# Minibinder mutations against a DUF1499 domain-containing protein

The binder covers a largely polar surface of the target, a DUF1499 domain-containing protein. Arginines project from a helix and a neighbouring loop, with a strand and further loops around them. The binder is a 69-residue minibinder with two helices.

Target sequence: MSACAGTQVPPYGIREGELPPCADARTCLSSHPDEREVAQADVLEYDGTRREGRSALAAVIQGFPGARIVSSHRTYLRVEFTGSVFREGDEFYFQSETMVDEVEFYFPPQRNIIHVRAAARAGPIDRDRGRDRFRALQTLIREYQDRSGQSSLRL

Starting binder: MDLSELPPRERELVLAEKRLSDALDMISDYLIDVENPDRPGPITEADRQEHRDNIAKAIEAAELIKKLS

Co-folded model of the target and the binder:
């Protein structure tokens, strides 16, 4: 057994205004449409400026079980999520596990959306786990912005 | 904030000041990002267009504030 010469670095970041494409649909969920114009995840949404949306997402992630911010920028976050989220009724529950999903969040200009890209560190990503996490994040962003009053200034 | 309790002119002023502040924040963020060597990707034409739009918004809001003050 041996590691390859040189380190294998995942292709993170923004290229041509998009998160990287999925090399393998089994290992990646992306909100960007693939070559068949199909997105594997929905974008997240926020109110206000990109600065306000970025702040809301960062605040939500800081309180999210098993989340660790690994790269932080005004238009971009990369986060490691250890464990899984599942639903029971109207509530989300965290289950601590050793699996890690790497998730990128990109705030494109001129739109009130967040593109997402999730990939398991090893093997295929559990698509339901990934999508449930995105739904939980969307709910928490909306709740955060309602509490902070960001939405009330849209008049 | 309960804007409905303000007279119309004062309400308009508060909203214009908010628009100016938001536009200035976005302008500042862009200028900082342009000089950031750790950017996750290159500045795109869409980013530049948003910057121009925010400049236009700031000018418009500032003119309205000047008129209403």

All structures and effects on binding described here are computed predictions, not laboratory measurements. Each design mutates the incumbent, the best binder so far. Mutated residues always belong to the binder, and the partners they touch belong to the target.

## Design 1: D25N, M26E, D38N

On the binder's first helix, Asp25 packs against target Arg51, and Met26 against Thr49 and Arg50. Loop residue Asp38 grazes His73. With these mutations in place, predicted binding is stronger than for the starting binder, and this design becomes the incumbent.

Glu26 hydrogen-bonds to Thr49 and the Arg51 backbone. Both asparagines keep the old contacts, while binder Gln49 loosens from Gln110. A carboxylate accepts hydrogen bonds far better than methionine, which may explain the gain, though its share is not isolated.

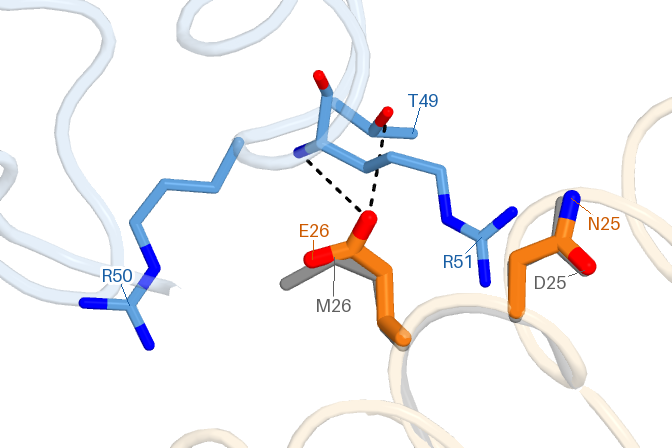
M26E and D25N beside target Thr49, Arg50 and Arg51, with old side chains gray, new ones orange and target residues blue. The close-ups each come from a single predicted structure, whose polar contacts are dashed; the description keeps to bonds found in a majority of the models.

## Design 2: E17K, E35K, K66A

Glu17 and Glu35 in the first helix and Lys66 in the second have no steady target contact. Set against the incumbent, the variant is predicted to be a far weaker binder.

No reliable complex emerges, and direct contacts do not explain why. Added positive charge may disfavor approach to the target's arginines.

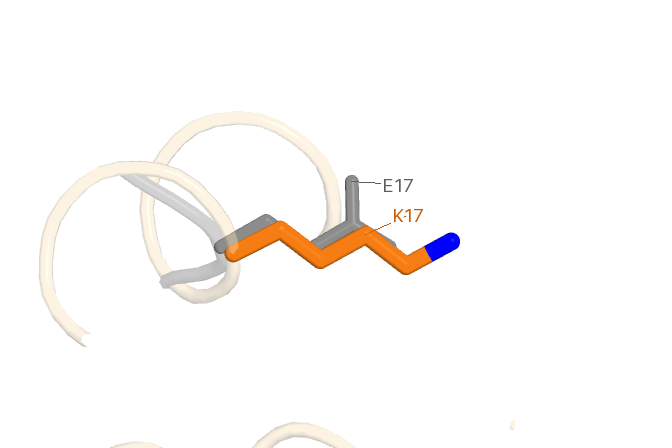
E17K overlaid on the incumbent's pose, with no target residue near enough to draw.

## Design 3: L3H, E26R, Q49L, E50R

Leu3 packs on target Leu153 and Leu155, Glu26 holds its new hydrogen bonds, and Gln49 brushes Gln110. In the second helix, Glu50 forms a salt bridge with target Arg50, packs on Pro109 and Gln110, and hydrogen-bonds to the Gln110 backbone. The predicted binding outlook is strongly negative.

The binder's placement becomes uncertain. Both new arginines would face target arginines, so repulsion is a plausible cause.

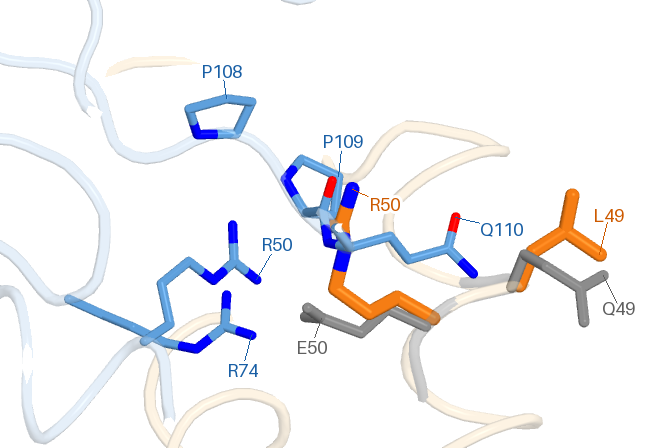
E50R and Q49L overlaid on the incumbent's pose, near target Arg50, Arg74, Pro109 and Gln110.

## Design 4: E26K, D29E, D47I

Glu26 bonds to Thr49 and Arg51, Asp29 pairs with Arg51 and packs on Arg74, and Asp47 lightly touches Arg50 and Pro109. With these mutations, modelled binding is much weaker than the incumbent's.

There is no dependable pose. Lysine cannot accept the hydrogen bonds that Glu26 does, and losing two acids probably suits this basic patch poorly.

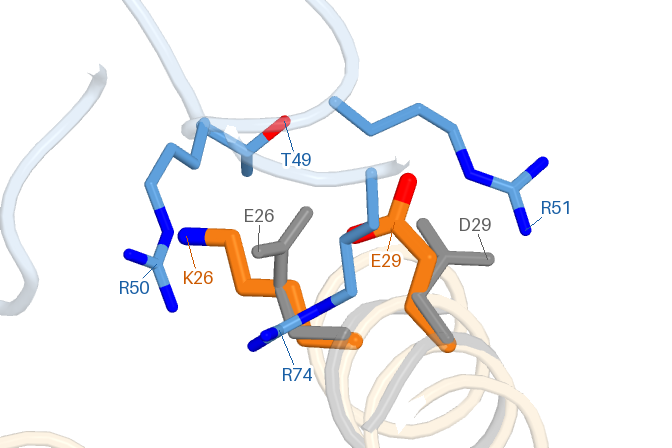
E26K and D29E overlaid on the incumbent's pose, near target Thr49, Arg50, Arg51 and Arg74.

## Design 5: D29E, D33E, N38H, P40L

Asp29 and Asp33 form salt bridges with Arg51 and Arg74, respectively. In the binder's connecting loop, Asn38 grazes His73, while Pro40 packs on Ile14, His73 and Tyr76 and makes a backbone hydrogen bond with Ile14. Against the incumbent, this variant is a weaker binder in the prediction.

Both glutamates still touch arginine but lose their salt bridges, suggesting that length matters as well as charge. Leu40 loses Ile14, perhaps because proline shapes the loop. His38 remains peripheral, and binder Gln49 regains packing on Gln110.

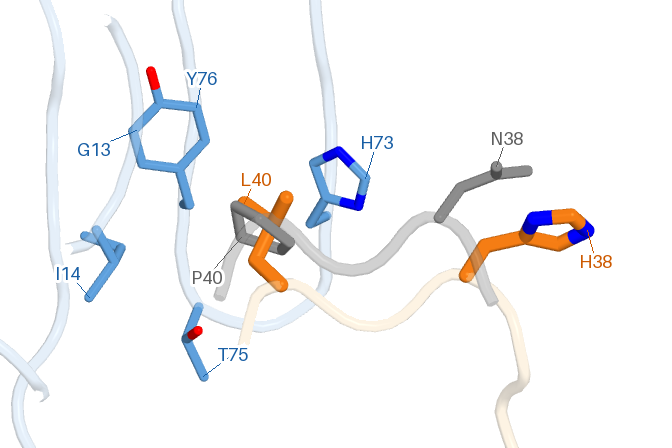
P40L and N38H near target Ile14, His73 and Tyr76.

## Design 6: D22Q, P42F, E50M

Asp22 packs on Thr49 close to the like-charged Glu52, loop residue Pro42 skims Ile14, and Glu50 pairs with target Arg50. The computed outlook for binding is very unfavorable.

Gln22 gains a hydrogen bond to Glu52, but binder Lys18 loses its salt bridge there. Met50 keeps the packing without the polar bonds, Phe42 finds no steady partner, and the backbone bond from Pro40 to Ile14 disappears. These losses apparently outweigh the relief of repulsion.

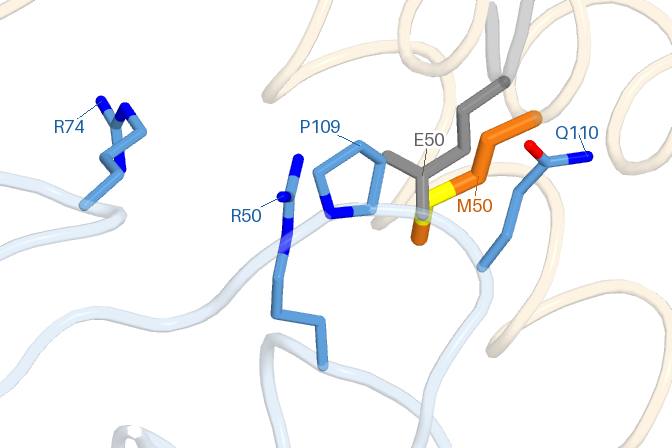
E50M beside target Arg50, Arg74, Pro109 and Gln110.

## Design 7: M1Q, Q49N, E63R, S69D

Binder Gln49 brushes Gln110, while Met1, Glu63 and Ser69 lack steady target contacts. With these mutations in place, predicted binding is far stronger than the incumbent's, and all four are carried forward.

The new side chains add no contacts themselves. Elsewhere, binder Ala46 packs on Pro109, and both Asp47 and Glu50 now form salt bridges with Arg74. The second helix may sit better, but the contacts do not reveal which mutation is responsible.

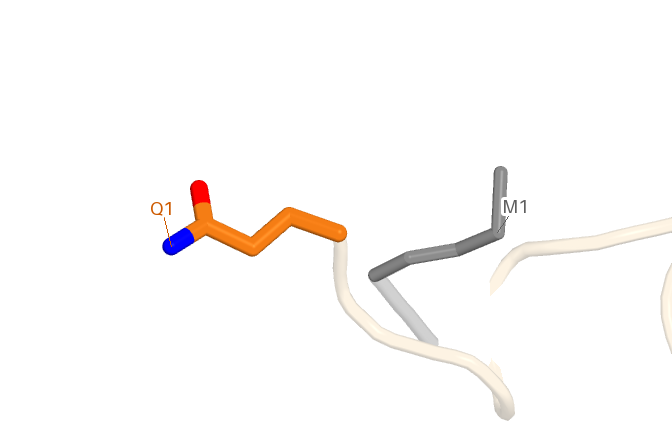
M1Q, with no target residue near enough to draw.

## Design 8: D29V, Y30K, D47E, E50K

All four original residues touch Arg74: Asp29 and Tyr30 by packing, Asp47 and Glu50 through salt bridges. Compared with the incumbent, the variant is expected to bind much more weakly.

Its docking is unresolved. Two lysines would crowd the target's arginines with like charge, and valine cannot replace the salt bridge from Asp29 to Arg51.

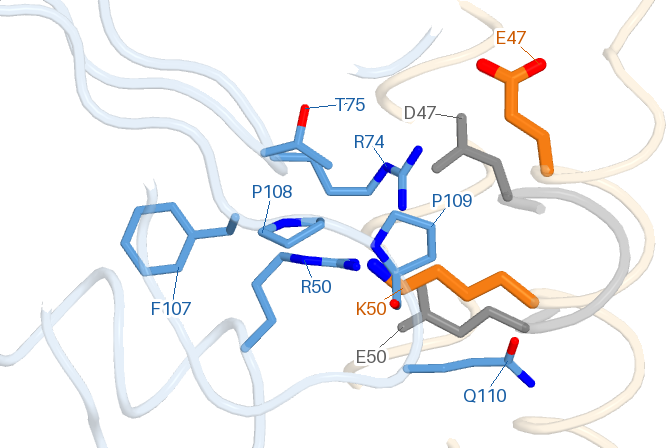
E50K and D47E overlaid on the incumbent's pose, near target Arg50, Arg74, Pro109 and Gln110.

## Design 9: D33E, I43S, A46Y, E50R

Asp33 pairs with Arg74, which Ile43 grazes. Ala46 rests on Pro109, and Glu50 bridges target Arg50 and Arg74. The predicted outlook is sharply negative for binding.

No credible arrangement is found. Reversing the charge at binder position 50 probably turns attraction into repulsion, and tyrosine may be too large beside Pro109.

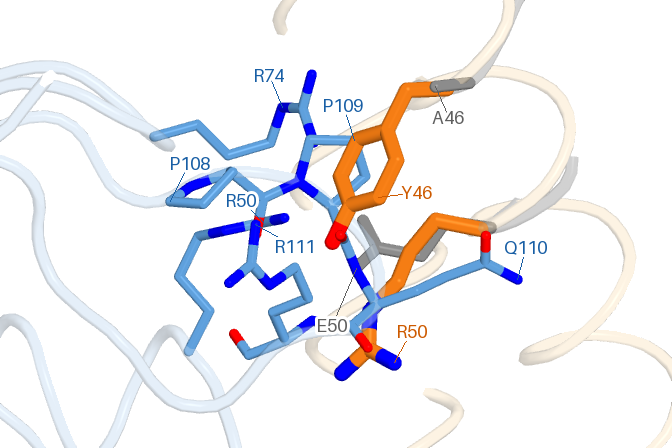
E50R and A46Y overlaid on the incumbent's pose, near target Arg50, Arg74, Pro109 and Gln110.

## Design 10: D22L, D29Q, Y30E, D33L

Along the first helix, Asp22 touches Thr49, Asp29 pairs with Arg51, and Tyr30 and Asp33 contact Arg74. With these mutations, computed binding falls far below the incumbent's.

The complex is poorly defined. Neutral residues at binder positions 29 and 33 cannot form salt bridges, and the new Glu30 apparently does not compensate.

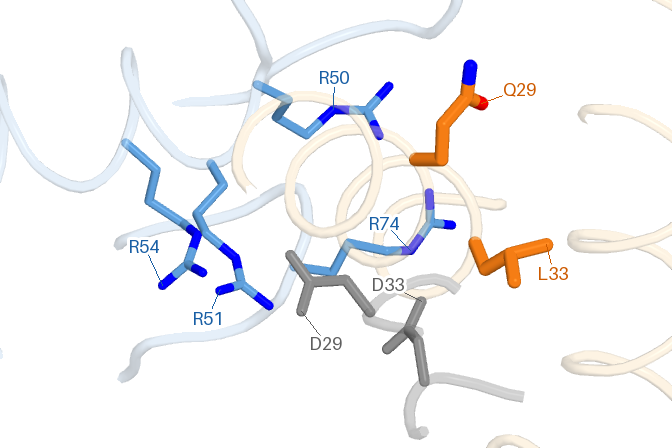
D29Q and D33L overlaid on the incumbent's pose, near target Arg50, Arg51, Arg54 and Arg74.

## Design 11: Q1M, E26M, N49Q, I65V

Three of these mutations restore starting residues. Glu26 hydrogen-bonds to Thr49 and Arg51, Asn49 grazes Gln110, and Gln1 and Ile65 have no steady partners. Set against the incumbent, the variant is a much weaker predicted binder.

Met26 packs without hydrogen bonds, and Glu50 loses its salt bridge to Arg74. Binder Gln49 packs on Gln110, Met1 and Leu3 reach the target's tail, and Asp47 pairs with Arg50, but these gains seem insufficient. The result fits a preference for glutamate at position 26 without isolating it.

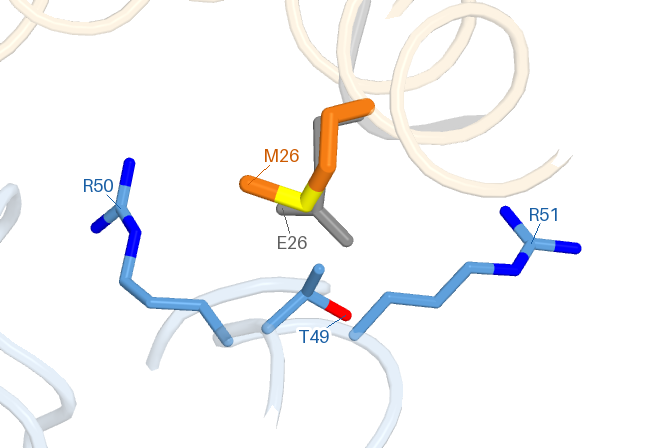
E26M beside target Thr49, Arg50 and Arg51.

## Design 12: K18A, D29E, A46V, E50K

Lys18 pairs with Glu52, Asp29 with Arg51, and Glu50 with target Arg50 and Arg74. Ala46 packs on Pro109. The modelled binding outlook is very poor.

The binder has no convincing position. Alanine cannot pair with Glu52, and lysine at position 50 would face two arginines, so both helices probably lose anchors.

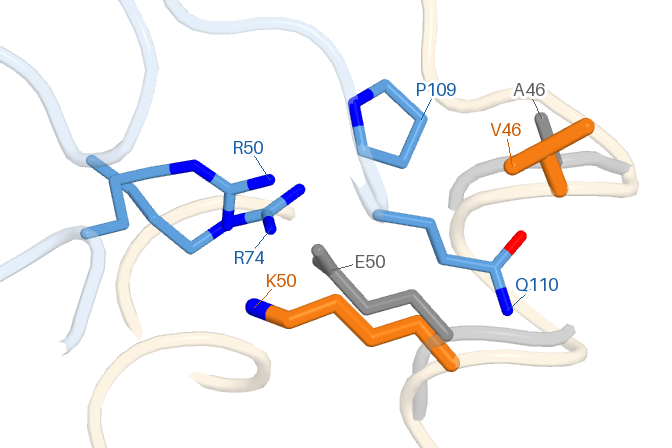
E50K and A46V overlaid on the incumbent's pose, near target Arg50, Arg74, Pro109 and Gln110.

## Design 13: D22Y, N25L, D33E, N49Q

Asp22 packs on Thr49 and Asn25 on Arg51, while Asp33 pairs with Arg74 and Asn49 brushes Gln110. With these mutations in place, predicted binding is far weaker than the incumbent's.

Tyr22 additionally reaches Leu155 and Leu25 keeps its packing, but Glu33 only skims Arg74 and His73, and binder Gln49 has no steady contact. Lys18 loses its salt bridge, and Glu26 loses Thr49. The bulkier residues may displace these polar neighbours.

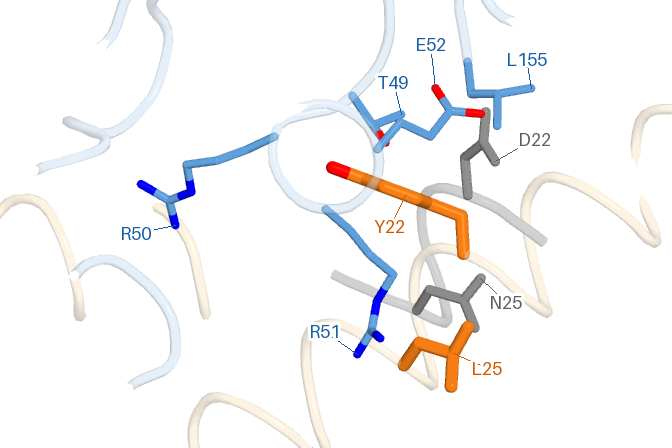
D22Y and N25L near target Thr49, Arg51, Glu52 and Leu155.

## Design 14: N25D, D33Q, P40Y, D47Y

Asn25 packs on Arg51, Asp33 and Asp47 pair with Arg74, and Pro40 sits against Ile14, His73 and Tyr76. The variant is computed to be a far weaker binder than the incumbent.

No pose can be trusted. Arg74 is deprived of two acidic partners, and tyrosine may disturb the loop that proline constrains.

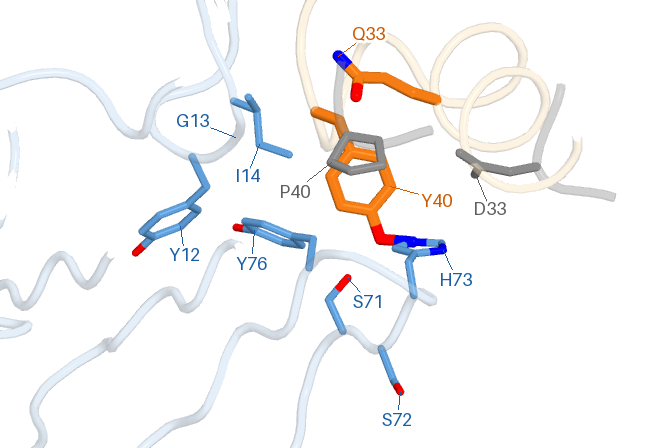
P40Y and D33Q near target Ile14, His73 and Tyr76.

## Design 15: D29L, R39E, P42A

Asp29 pairs with Arg51 and packs on Arg74, while loop residues Arg39 and Pro42 lightly touch His73 and Ile14, respectively. The predicted outlook for binding is strongly unfavorable.

The binding mode is uncertain. Asp29 is the only substantial contact altered, making its loss the likeliest cause, although the loop mutations could contribute.

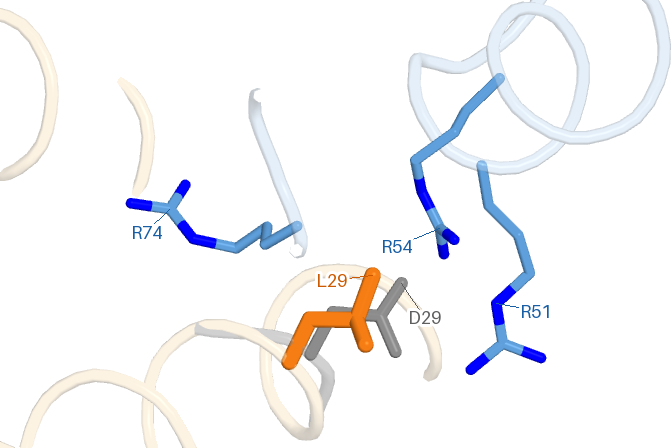
D29L overlaid on the incumbent's pose, near target Arg51, Arg54 and Arg74.

## Design 16: D22T, E26W, T44N, D47F

Asp22 and Glu26 contact Thr49, Glu26 also bonds to the Arg51 backbone, Thr44 grazes Gly17, and Asp47 pairs with Arg74. With these mutations, expected binding is much weaker than the incumbent's.

The prediction settles on no clear complex. Large aromatic rings probably substitute poorly for the carboxylates at positions 26 and 47.

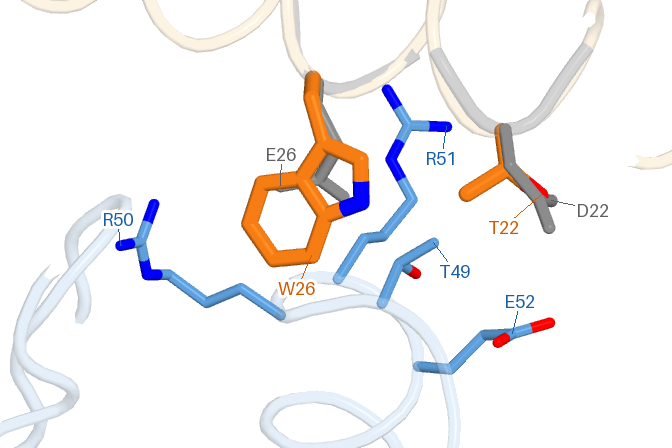
E26W and D22T overlaid on the incumbent's pose, near target Thr49, Arg50, Arg51 and Glu52.

## What the target wants

Design 7 is the best overall, carrying M1Q, D25N, M26E, D38N, Q49N, E63R and S69D. Its interface is confidently modelled, and it is predicted to bind far better than the starting binder.

Final binder: QDLSELPPRERELVLAEKRLSDALNEISDYLIDVENPNRPGPITEADRNEHRDNIAKAIEAARLIKKLD

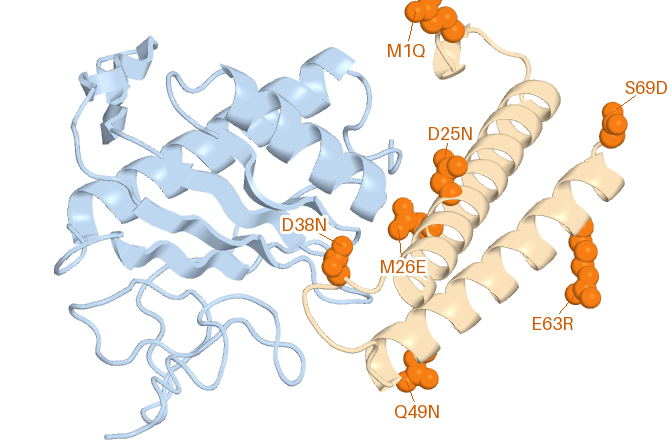
The final complex, with the target pale blue, the binder pale orange and side chains that differ from the start as orange spheres.

The predictions favor acids facing the target's arginines: Asp29 for Arg51, Asp33 and Asp47 for Arg74, and Glu50 for both Arg50 and Arg74. Short aspartates appear to fit best at binder positions 29 and 33, while Glu26 supplies hydrogen bonds to Thr49 and the Arg51 backbone.

Around this core, the favored binder keeps Lys18 opposite Glu52, Pro40 against Ile14, His73 and Tyr76, and a small Ala46 on Pro109. Its unmutated Asn36 and Asp53 hydrogen-bond to His73 and Gln110, respectively.

Because mutations come in groups, each preference is an inference. Together, the predictions argue against positive charge at binder positions 26 and 50, against lengthening the aspartates, and against trading salt bridges or hydrogen bonds for hydrophobic bulk.